Fitting a nanobody to a charged face of an ArsR family regulator

How can a nanobody grip a surface where greasy side chains sit among charged ones? This site on an ArsR family transcriptional regulator from Hymenobacteraceae mixes leucines with acids and arginines, so a binder must cover hydrocarbon without stranding charge. All structures and binding changes here are computed predictions, not observations.

Target sequence: MAKESRILKALYTLATGHGNPLEARINPVEISKQTPGLSLGEVEQEIRDLDLKKWVVMERSDTLDMYCRFTPVGLQEAEKYAS

Starting nanobody: EVQLQASGGGFVQPGGSLRLSCAASGATSNVDQMGWFRQAPGKEREFVSAILLGPRITHYYADSVKGRFTISRDNSKNTVYLQMNSLRAEDTATYYCAWRLVSSSGEVRVYWGQGTQVTVSS

Predicted starting complex, target first:
């Protein structure tokens, strides 16, 4: 399974577990826990690529932590991997 | 432990340039992100720029500084830089560097420098 699809599946699972998936702010650390064999750096790299595709939005805090959430298009695409 | 020393701040006229430096000492082998934040009096600290070191190195900028600021790294000197061009009064702030380290067990630690003052005034 490609890195992108593994990360989308993990992100989908986390986002739908937290109420409205379009408002769920997910820390990439939690995604890395669901993607054994991918480092946090690899996970964050794939999320940056998803942000460039406008499937997710990356958000900064007042630290170096980043969070991500689905766009409507990205959530719809991720559903293909969850079913 | 990691200790960070930020420097290069000062007084500059609008339209001017400054280069900030952030030198790190200590155990930096696990660093995966380095960046700059700023805080003006009475305001919340805000993100300015960062380098993420993942499989591909990526540079990020806040919208307010894109095209004017450039972040860069000299790995041999354990130093990150912020080149600030076309400075404006609203760039006046204390600038802080921060480094993020991720241990082999996945623990995340962020270290901060003391800050360096940038004042843009005519």
């Amino acid at each position: 399974m490609a890195k992108e699809s593994r990360i989308l599946k993990a992100l989908y699972t986390l986002a739908t577990g937290h109420g409205n998936p379009l408002e769920a702010r997910i820390n990439p650390v939690e995604i890395s826990k669901q993607t054994p064999g991918l480092s946090l750096g690899e996970v964050e790299q794939e999320i940056r690529d998803l942000d460039l595709k406008k499937w997710v939005v990356m958000e900064r805090s007042d630290t170096l932590d980043m969070y991500c959430r689905f766009t409507p298009v990205g959530l719809q695409e991720a559903e293909k991997y969850a079913s | 432990e990691v200790q960070l020393q930020a420097s290069g701040g000062g007084f500059v006229q609008p339209g001017g340039s400054l280069r900030l430096s952030c030198a790190a000492s200590g155990a930096t082998s696990n660093v995966d992100q380095m960046g700059w934040f700023r805080q003006a009096p009475g305001k919340e600290r805000e993100f300015v720029s960062a380098i993420l070191l993942g499989p591909r190195i990526t540079h990020y900028y806040a919208d307010s500084v894109k095209g004017r600021f450039t972040i860069s790294r000299d790995n041999s000197k354990n130093t990150v830089y912020l080149q600030m061009n076309s400075l404006r009064a609203e760039d006046t702030a204390t600038y802080y560097c921060a480094w993020r380290l991720v241990s082999s067990s996945g623990e995340v630690r962020v270290y901060w420098g003391q800050g360096t003052q940038v004042t843009v005034s005519s």

Numbering runs sequentially along each chain rather than following an antibody scheme. The site spans a target helix bearing Leu40, Glu44, Gln45, Arg48 and Asp49, and the loop from Asp62 to Asp65. Each mutant is compared with the parent sequence, the best design so far.

The first mutant combines L52V and G54S in CDR2 with G106N in CDR3. Leu52 grazes target Glu44 and Met66, Gly54 grazes Gly41, and Gly106 has no steady partner. Predicted affinity increases, and this becomes the parent sequence. Val52 and Ser54 touch the target only lightly, while Asn106 reaches toward Ser32 and Leu38 through Leu40. That added reach may help, although a hydrogen bond and a salt bridge disappear elsewhere.

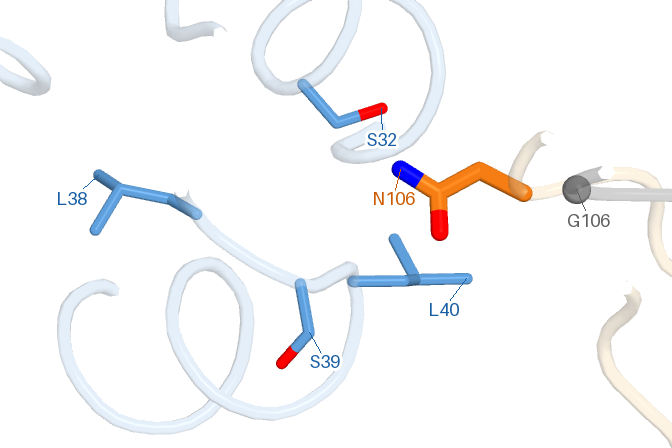
G106N near target Ser32, Leu38, Ser39 and Leu40, with the old side chain gray, the new one orange and target residues blue. Dashes in these pictures mark polar contacts in a single prediction; the text follows the consensus of the predictions, so the two can differ.

Next come Q33W in CDR1 and A98V in CDR3. Both original residues pack against target Leu64, and Gln33 also hydrogen-bonds to Arg60. The calculation strongly disfavors the pair and finds no reliable binding arrangement. Two larger side chains may crowd Leu64.

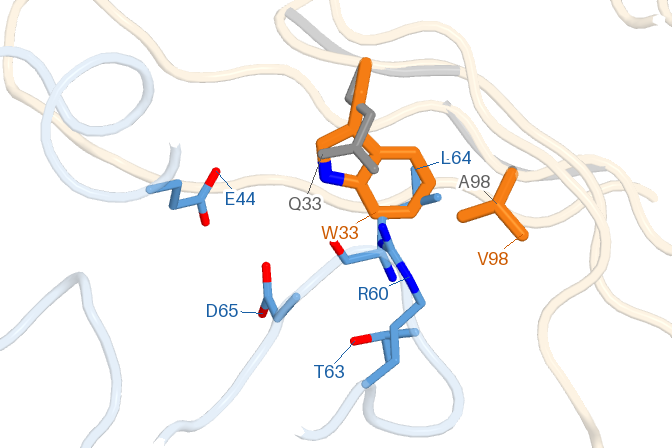
Q33W and A98V overlaid on the parent's pose, near target Arg60, Thr63 and Leu64.

M34L, P55A and N106S alter all three CDRs. Met34 brushes target Leu64, Pro55 rests on Gly41, Glu42 and Gln45, and Asn106 skims the Leu40 region. Computed binding goes down sharply. Leu34 behaves like methionine, but Ala55 leaves the helix and Ser106 reaches fewer residues, suggesting that lost coverage is the cost.

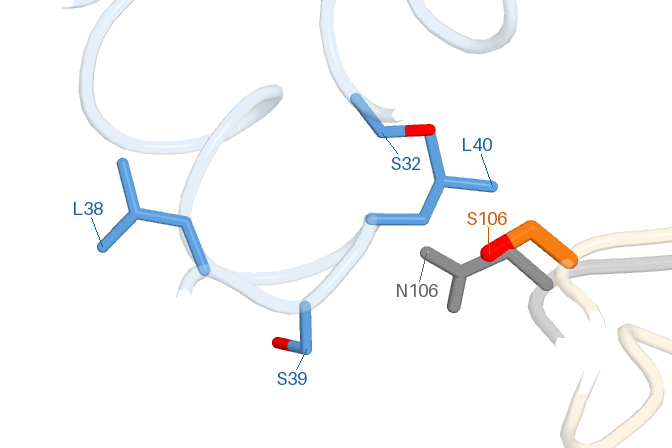
N106S near target Ser32, Leu38, Ser39 and Leu40.

D32N replaces a CDR1 acid lying close to target Glu44, while V110H replaces a CDR3 valine with no steady contact. The mutant outperforms the parent sequence in silico and takes its place. Neutral Asn32 removes a clash of like charges, and His110 lies against Thr63 and Leu64 while hydrogen-bonding to Asp65. Either change could account for the gain.

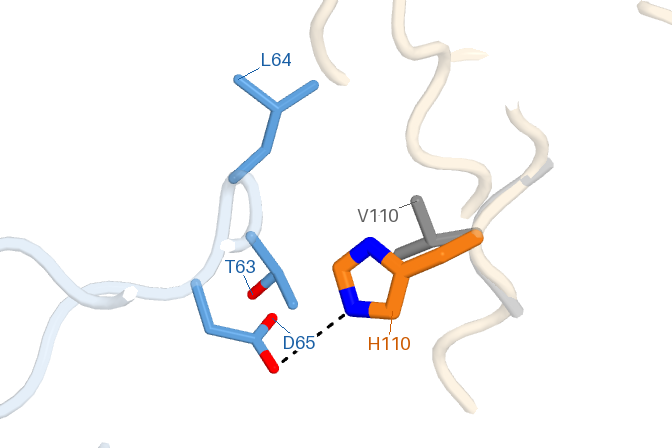
V110H near target Thr63, Leu64 and Asp65.

R100W and N106D both fall in CDR3. In the current parent sequence, Arg100 forms salt bridges with target Glu44 and Asp65 and packs on Leu64, while Asn106 lies against Leu40 and hydrogen-bonds to its backbone. The mutant scores far below its parent, with no dependable pose. Tryptophan cannot balance the two acids, and aspartate lacks asparagine's side-chain hydrogen-bond donor, so both may contribute.

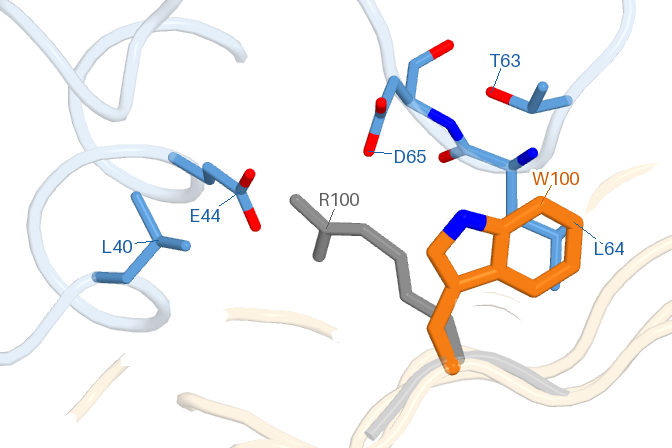
R100W overlaid on the parent's pose, near target Glu44, Leu64 and Asp65.

R100F with N106G replaces the same two residues, the arginine between the target's acids and the asparagine on Leu40. Predicted affinity decreases greatly, and the placement is again uncertain. Position 106 merely returns to its starting glycine, which casts suspicion on the loss of arginine without isolating it.

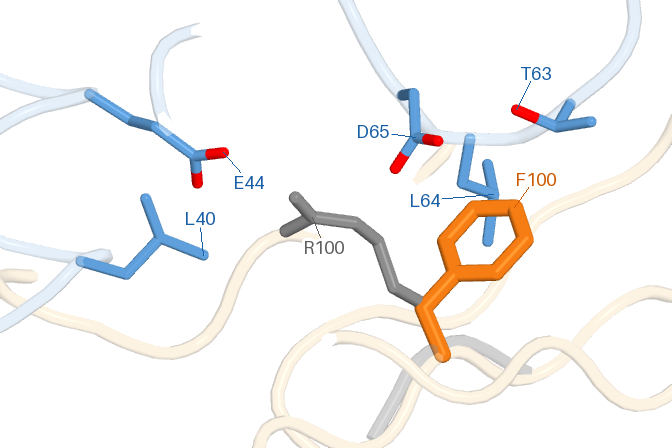
R100F overlaid on the parent's pose, near target Glu44, Leu64 and Asp65.

Q33E changes a glutamine that contacts target Leu64 and hydrogen-bonds to its backbone, and V52A shortens a valine resting on Arg48. The calculation disfavors this mutant. Glu33 gains a salt bridge to Arg60 but loses the backbone bond, Ala52 only grazes Arg48, and binder Pro55 slips off Glu42. The new charge pair apparently cannot repay these losses.

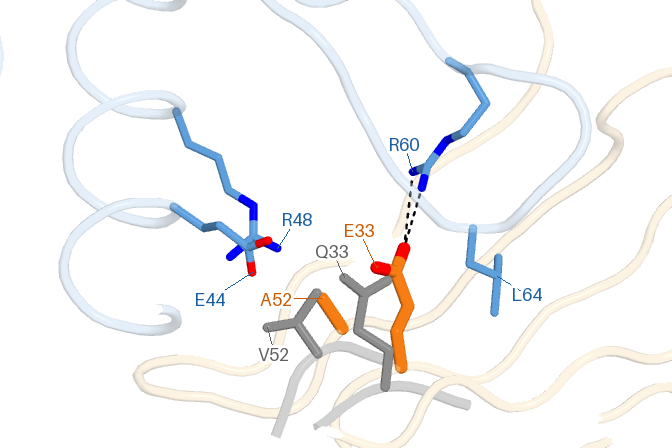
Q33E and V52A near target Glu44, Arg48, Arg60 and Leu64.

P55N and H110K replace the proline on the target helix and the histidine touching Thr63, Leu64 and Asp65. This mutant underperforms badly in silico. Asn55 finds no steady partner, and Lys110 forms a salt bridge with Asp65 but gives up the ring's packing. Binder Gln33 and Ser54 gain hydrogen bonds, so close packing seems to matter more here than added polar links.

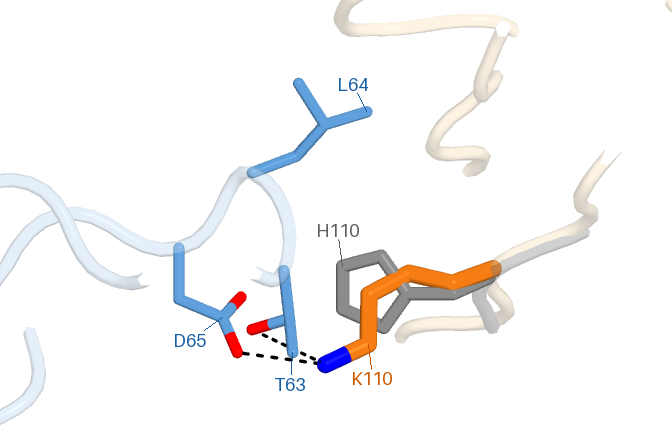
H110K near target Thr63, Leu64 and Asp65.

M34T swaps the methionine brushing target Leu64, and P55I swaps the proline on Gly41, Glu42 and Gln45. Computed binding goes up, and both changes enter the parent sequence. Thr34 still only brushes Leu64, Ile55 keeps all three helix contacts, and binder Gln33 regains its hydrogen bond to Arg60. Branched isoleucine may fit well over the flat spot at Gly41, though the similar contacts leave the cause open.

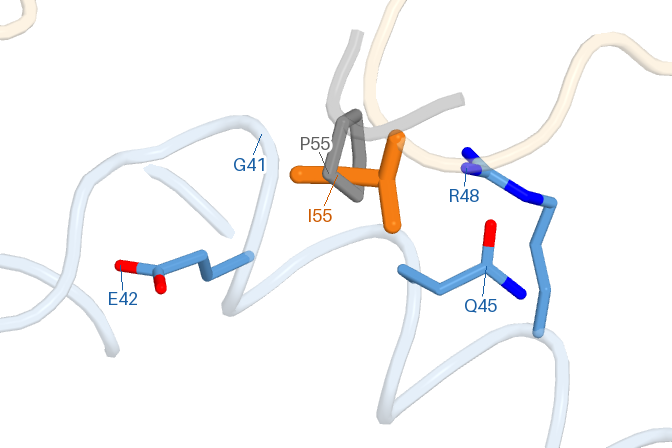
P55I near target Gly41, Glu42, Gln45 and Arg48.

Q33A removes the side chain bonded to target Arg60 and the Leu64 backbone. It comes with R56K in CDR2, where arginine contacts Gln45 and forms a salt bridge with Asp49. Predicted affinity is essentially unchanged, and the parent sequence stays. Ala33 retains only a light touch on Leu64, and Lys56 only its packing on Gln45. The lost polar links may be worth little, perhaps because water competes for them.

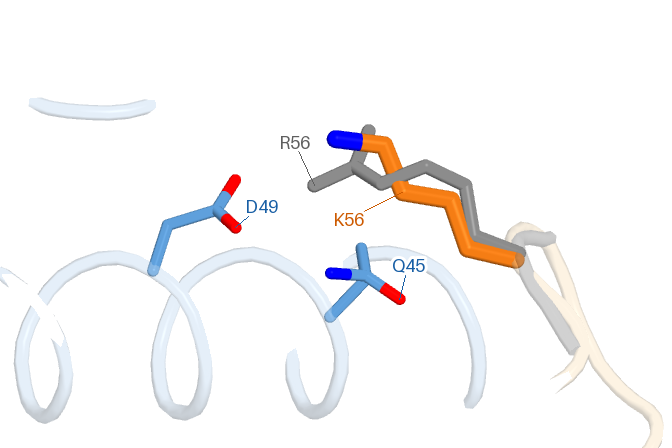
R56K near target Gln45 and Asp49.

N106S shortens the asparagine on target Ser39 and Leu40, and H110D replaces the histidine on Thr63 and Asp65. The mutant scores below the parent sequence. Ser106 loses the Leu40 backbone bond, Asp110 touches Leu64 but sits near Asp65, and binder Arg100 loses its salt bridge to Glu44. Repulsion and lost bonds probably outweigh some extra CDR2 packing.

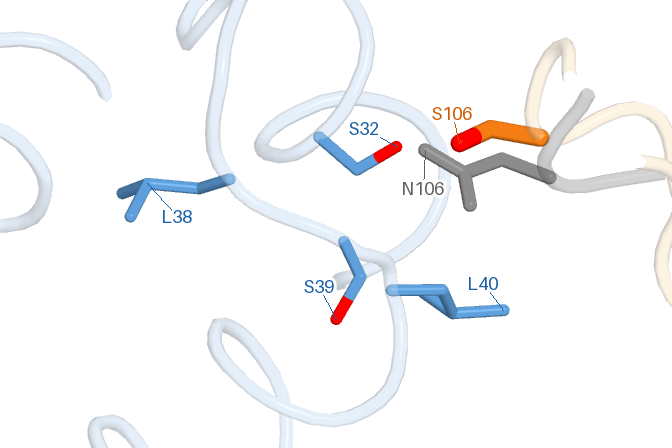
N106S beside target Ser32, Leu38, Ser39 and Leu40.

V52P and S54A change CDR2 residues that lightly touch target Arg48 and, for Ser54, also Gly41 and Gln45. The pair is heavily disfavored by the calculation. Pro52 packs against Arg48 and Ala54 keeps serine's light contacts, but binder Ile55 comes away from Gly41 and Glu42. Proline's backbone constraint may reshape the loop.

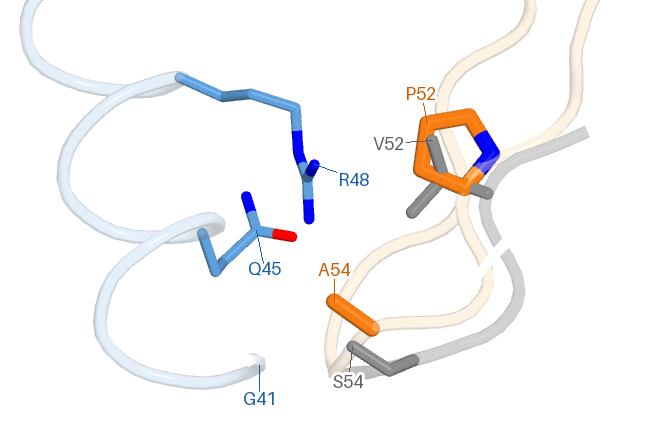
V52P and S54A near target Gly41, Gln45 and Arg48.

N32K, I55L and R56T all face the target helix, where Asn32 now hydrogen-bonds to Glu44, Ile55 covers Gly41, Glu42 and Gln45, and Arg56 engages Gln45 and Asp49. Computed binding goes down steeply. Lys32 and Leu55 make no steady contact, and Thr56 only skims Gln45 and Arg48. Leucine is an isomer of isoleucine, so position 55 may depend on shape as well as greasiness.

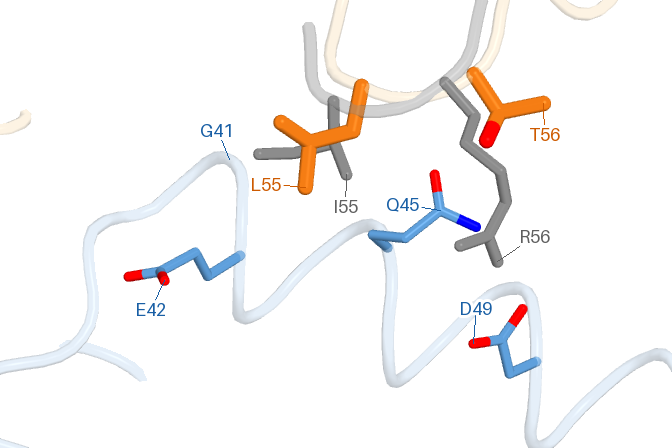
I55L and R56T near target Gly41, Glu42, Gln45 and Asp49.

T34K, V102W and N106Y replace a threonine grazing target Leu64 and two CDR3 residues resting on Leu40. Predicted affinity decreases markedly, and no trustworthy complex emerges. Two large rings may overcrowd Leu40, or lysine may disturb the nanobody's own packing.

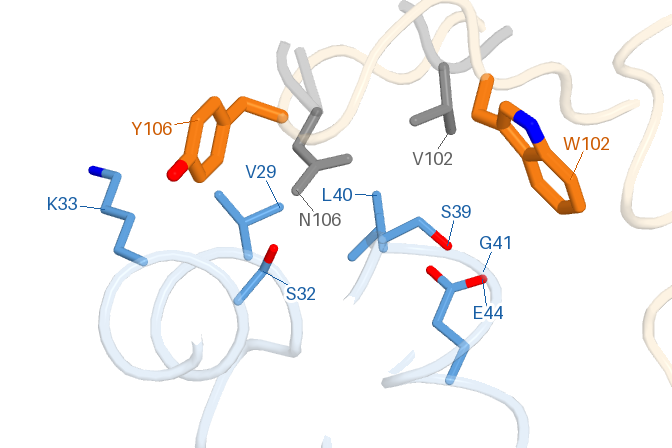
V102W and N106Y near target Ser32, Ser39, Leu40 and Glu44.

R56K returns with N106T, replacing the arginine on target Gln45 and Asp49 and the asparagine on Ser39 and Leu40. The mutant underperforms in silico. Lys56 has no steady contact, and Thr106 shifts to Ser32 and Lys33. Because R56K is tolerated alongside Q33A, losing the hold on Leu40 is the likelier cause.

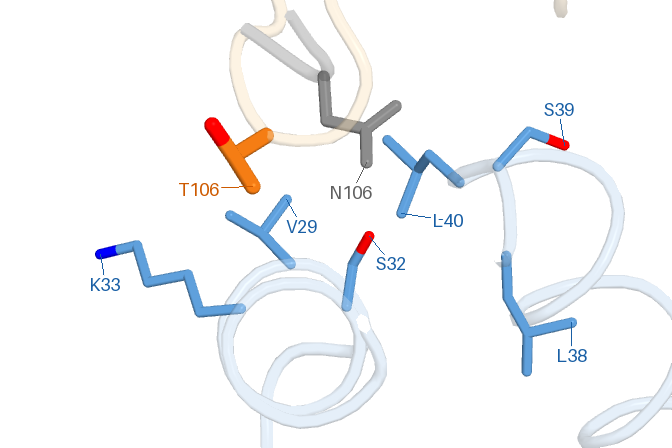
N106T near target Ser32, Lys33, Ser39 and Leu40.

I55L and R56Y replace two residues on the target helix, while R100H replaces the arginine linking Glu44 and Asp65. This mutant scores far below the parent sequence, and its pose is unreliable. Histidine is shorter than arginine and mostly uncharged, so it probably cannot serve both acids, though the CDR2 changes may share the blame.

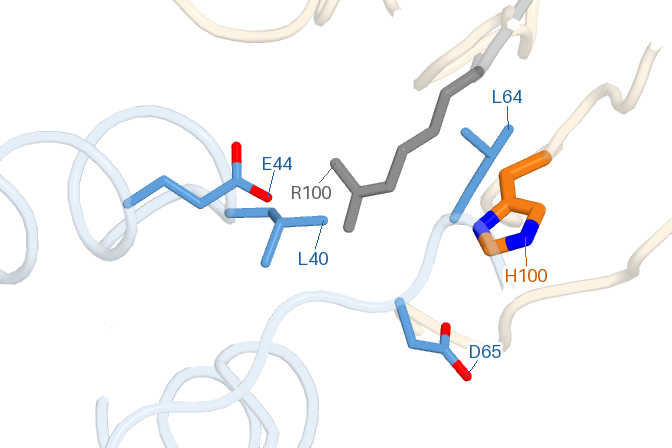
R100H near target Leu40, Glu44, Leu64 and Asp65.

G35R replaces a CDR1 glycine just touching target Leu64, and R100Y replaces the arginine on Glu44, Leu64 and Asp65. The calculation strongly disfavors them and settles on no clear arrangement. An arginine at position 35 apparently cannot stand in for the one at 100, and may itself lack room.

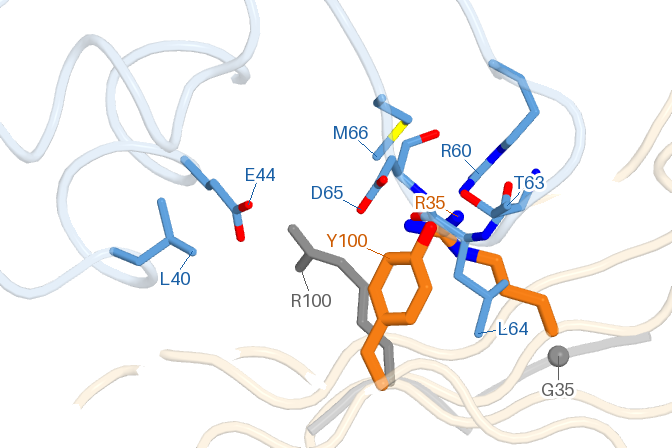
G35R and R100Y overlaid on the parent's pose, near target Glu44, Arg60, Leu64 and Asp65.

The best design carries D32N, M34T, L52V, G54S, P55I, G106N and V110H. Its predicted affinity is far above that of the starting nanobody, and its interface is modelled with confidence.

Final nanobody: EVQLQASGGGFVQPGGSLRLSCAASGATSNVNQTGWFRQAPGKEREFVSAIVLSIRITHYYADSVKGRFTISRDNSKNTVYLQMNSLRAEDTATYYCAWRLVSSSNEVRHYWGQGTQVTVSS

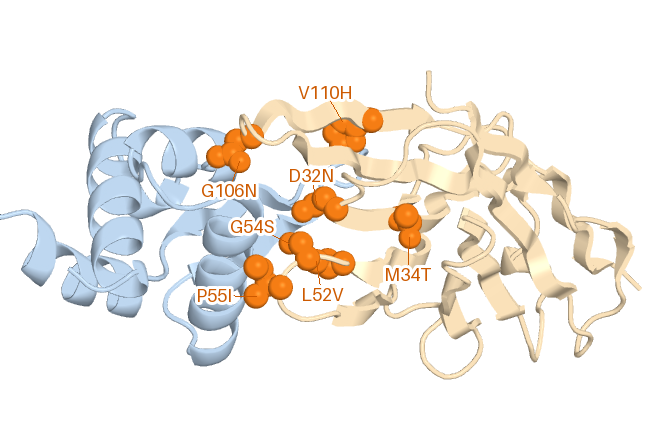
The final complex, with the target pale blue, the nanobody pale orange and side chains that differ from the start as orange spheres.

The predictions favor a binder that answers the target's acids while fitting closely around its leucines. Arg100 appears central, pairing with target Glu44 and Asp65 while packing on Leu64; every mutant replacing it scores far lower, though each carries other changes. Nearby, the favored choices are a neutral amide at binder position 32 facing Glu44 and a histidine at 110 that both packs on Thr63 and bonds to Asp65. Binder Phe37, Arg45, Phe47 and Trp112, all unvaried framework residues, hold the stretch from target Arg60 to Leu64.

On the target helix, the predictions favor isoleucine or proline at binder position 55, and valine at 102 with asparagine at 106 to hold Leu40. The polar links of binder Gln33 and Arg56 look more negotiable. They argue against acids facing Glu44 or Asp65, added bulk around either leucine, proline at position 52, and trading close packing for a new salt bridge.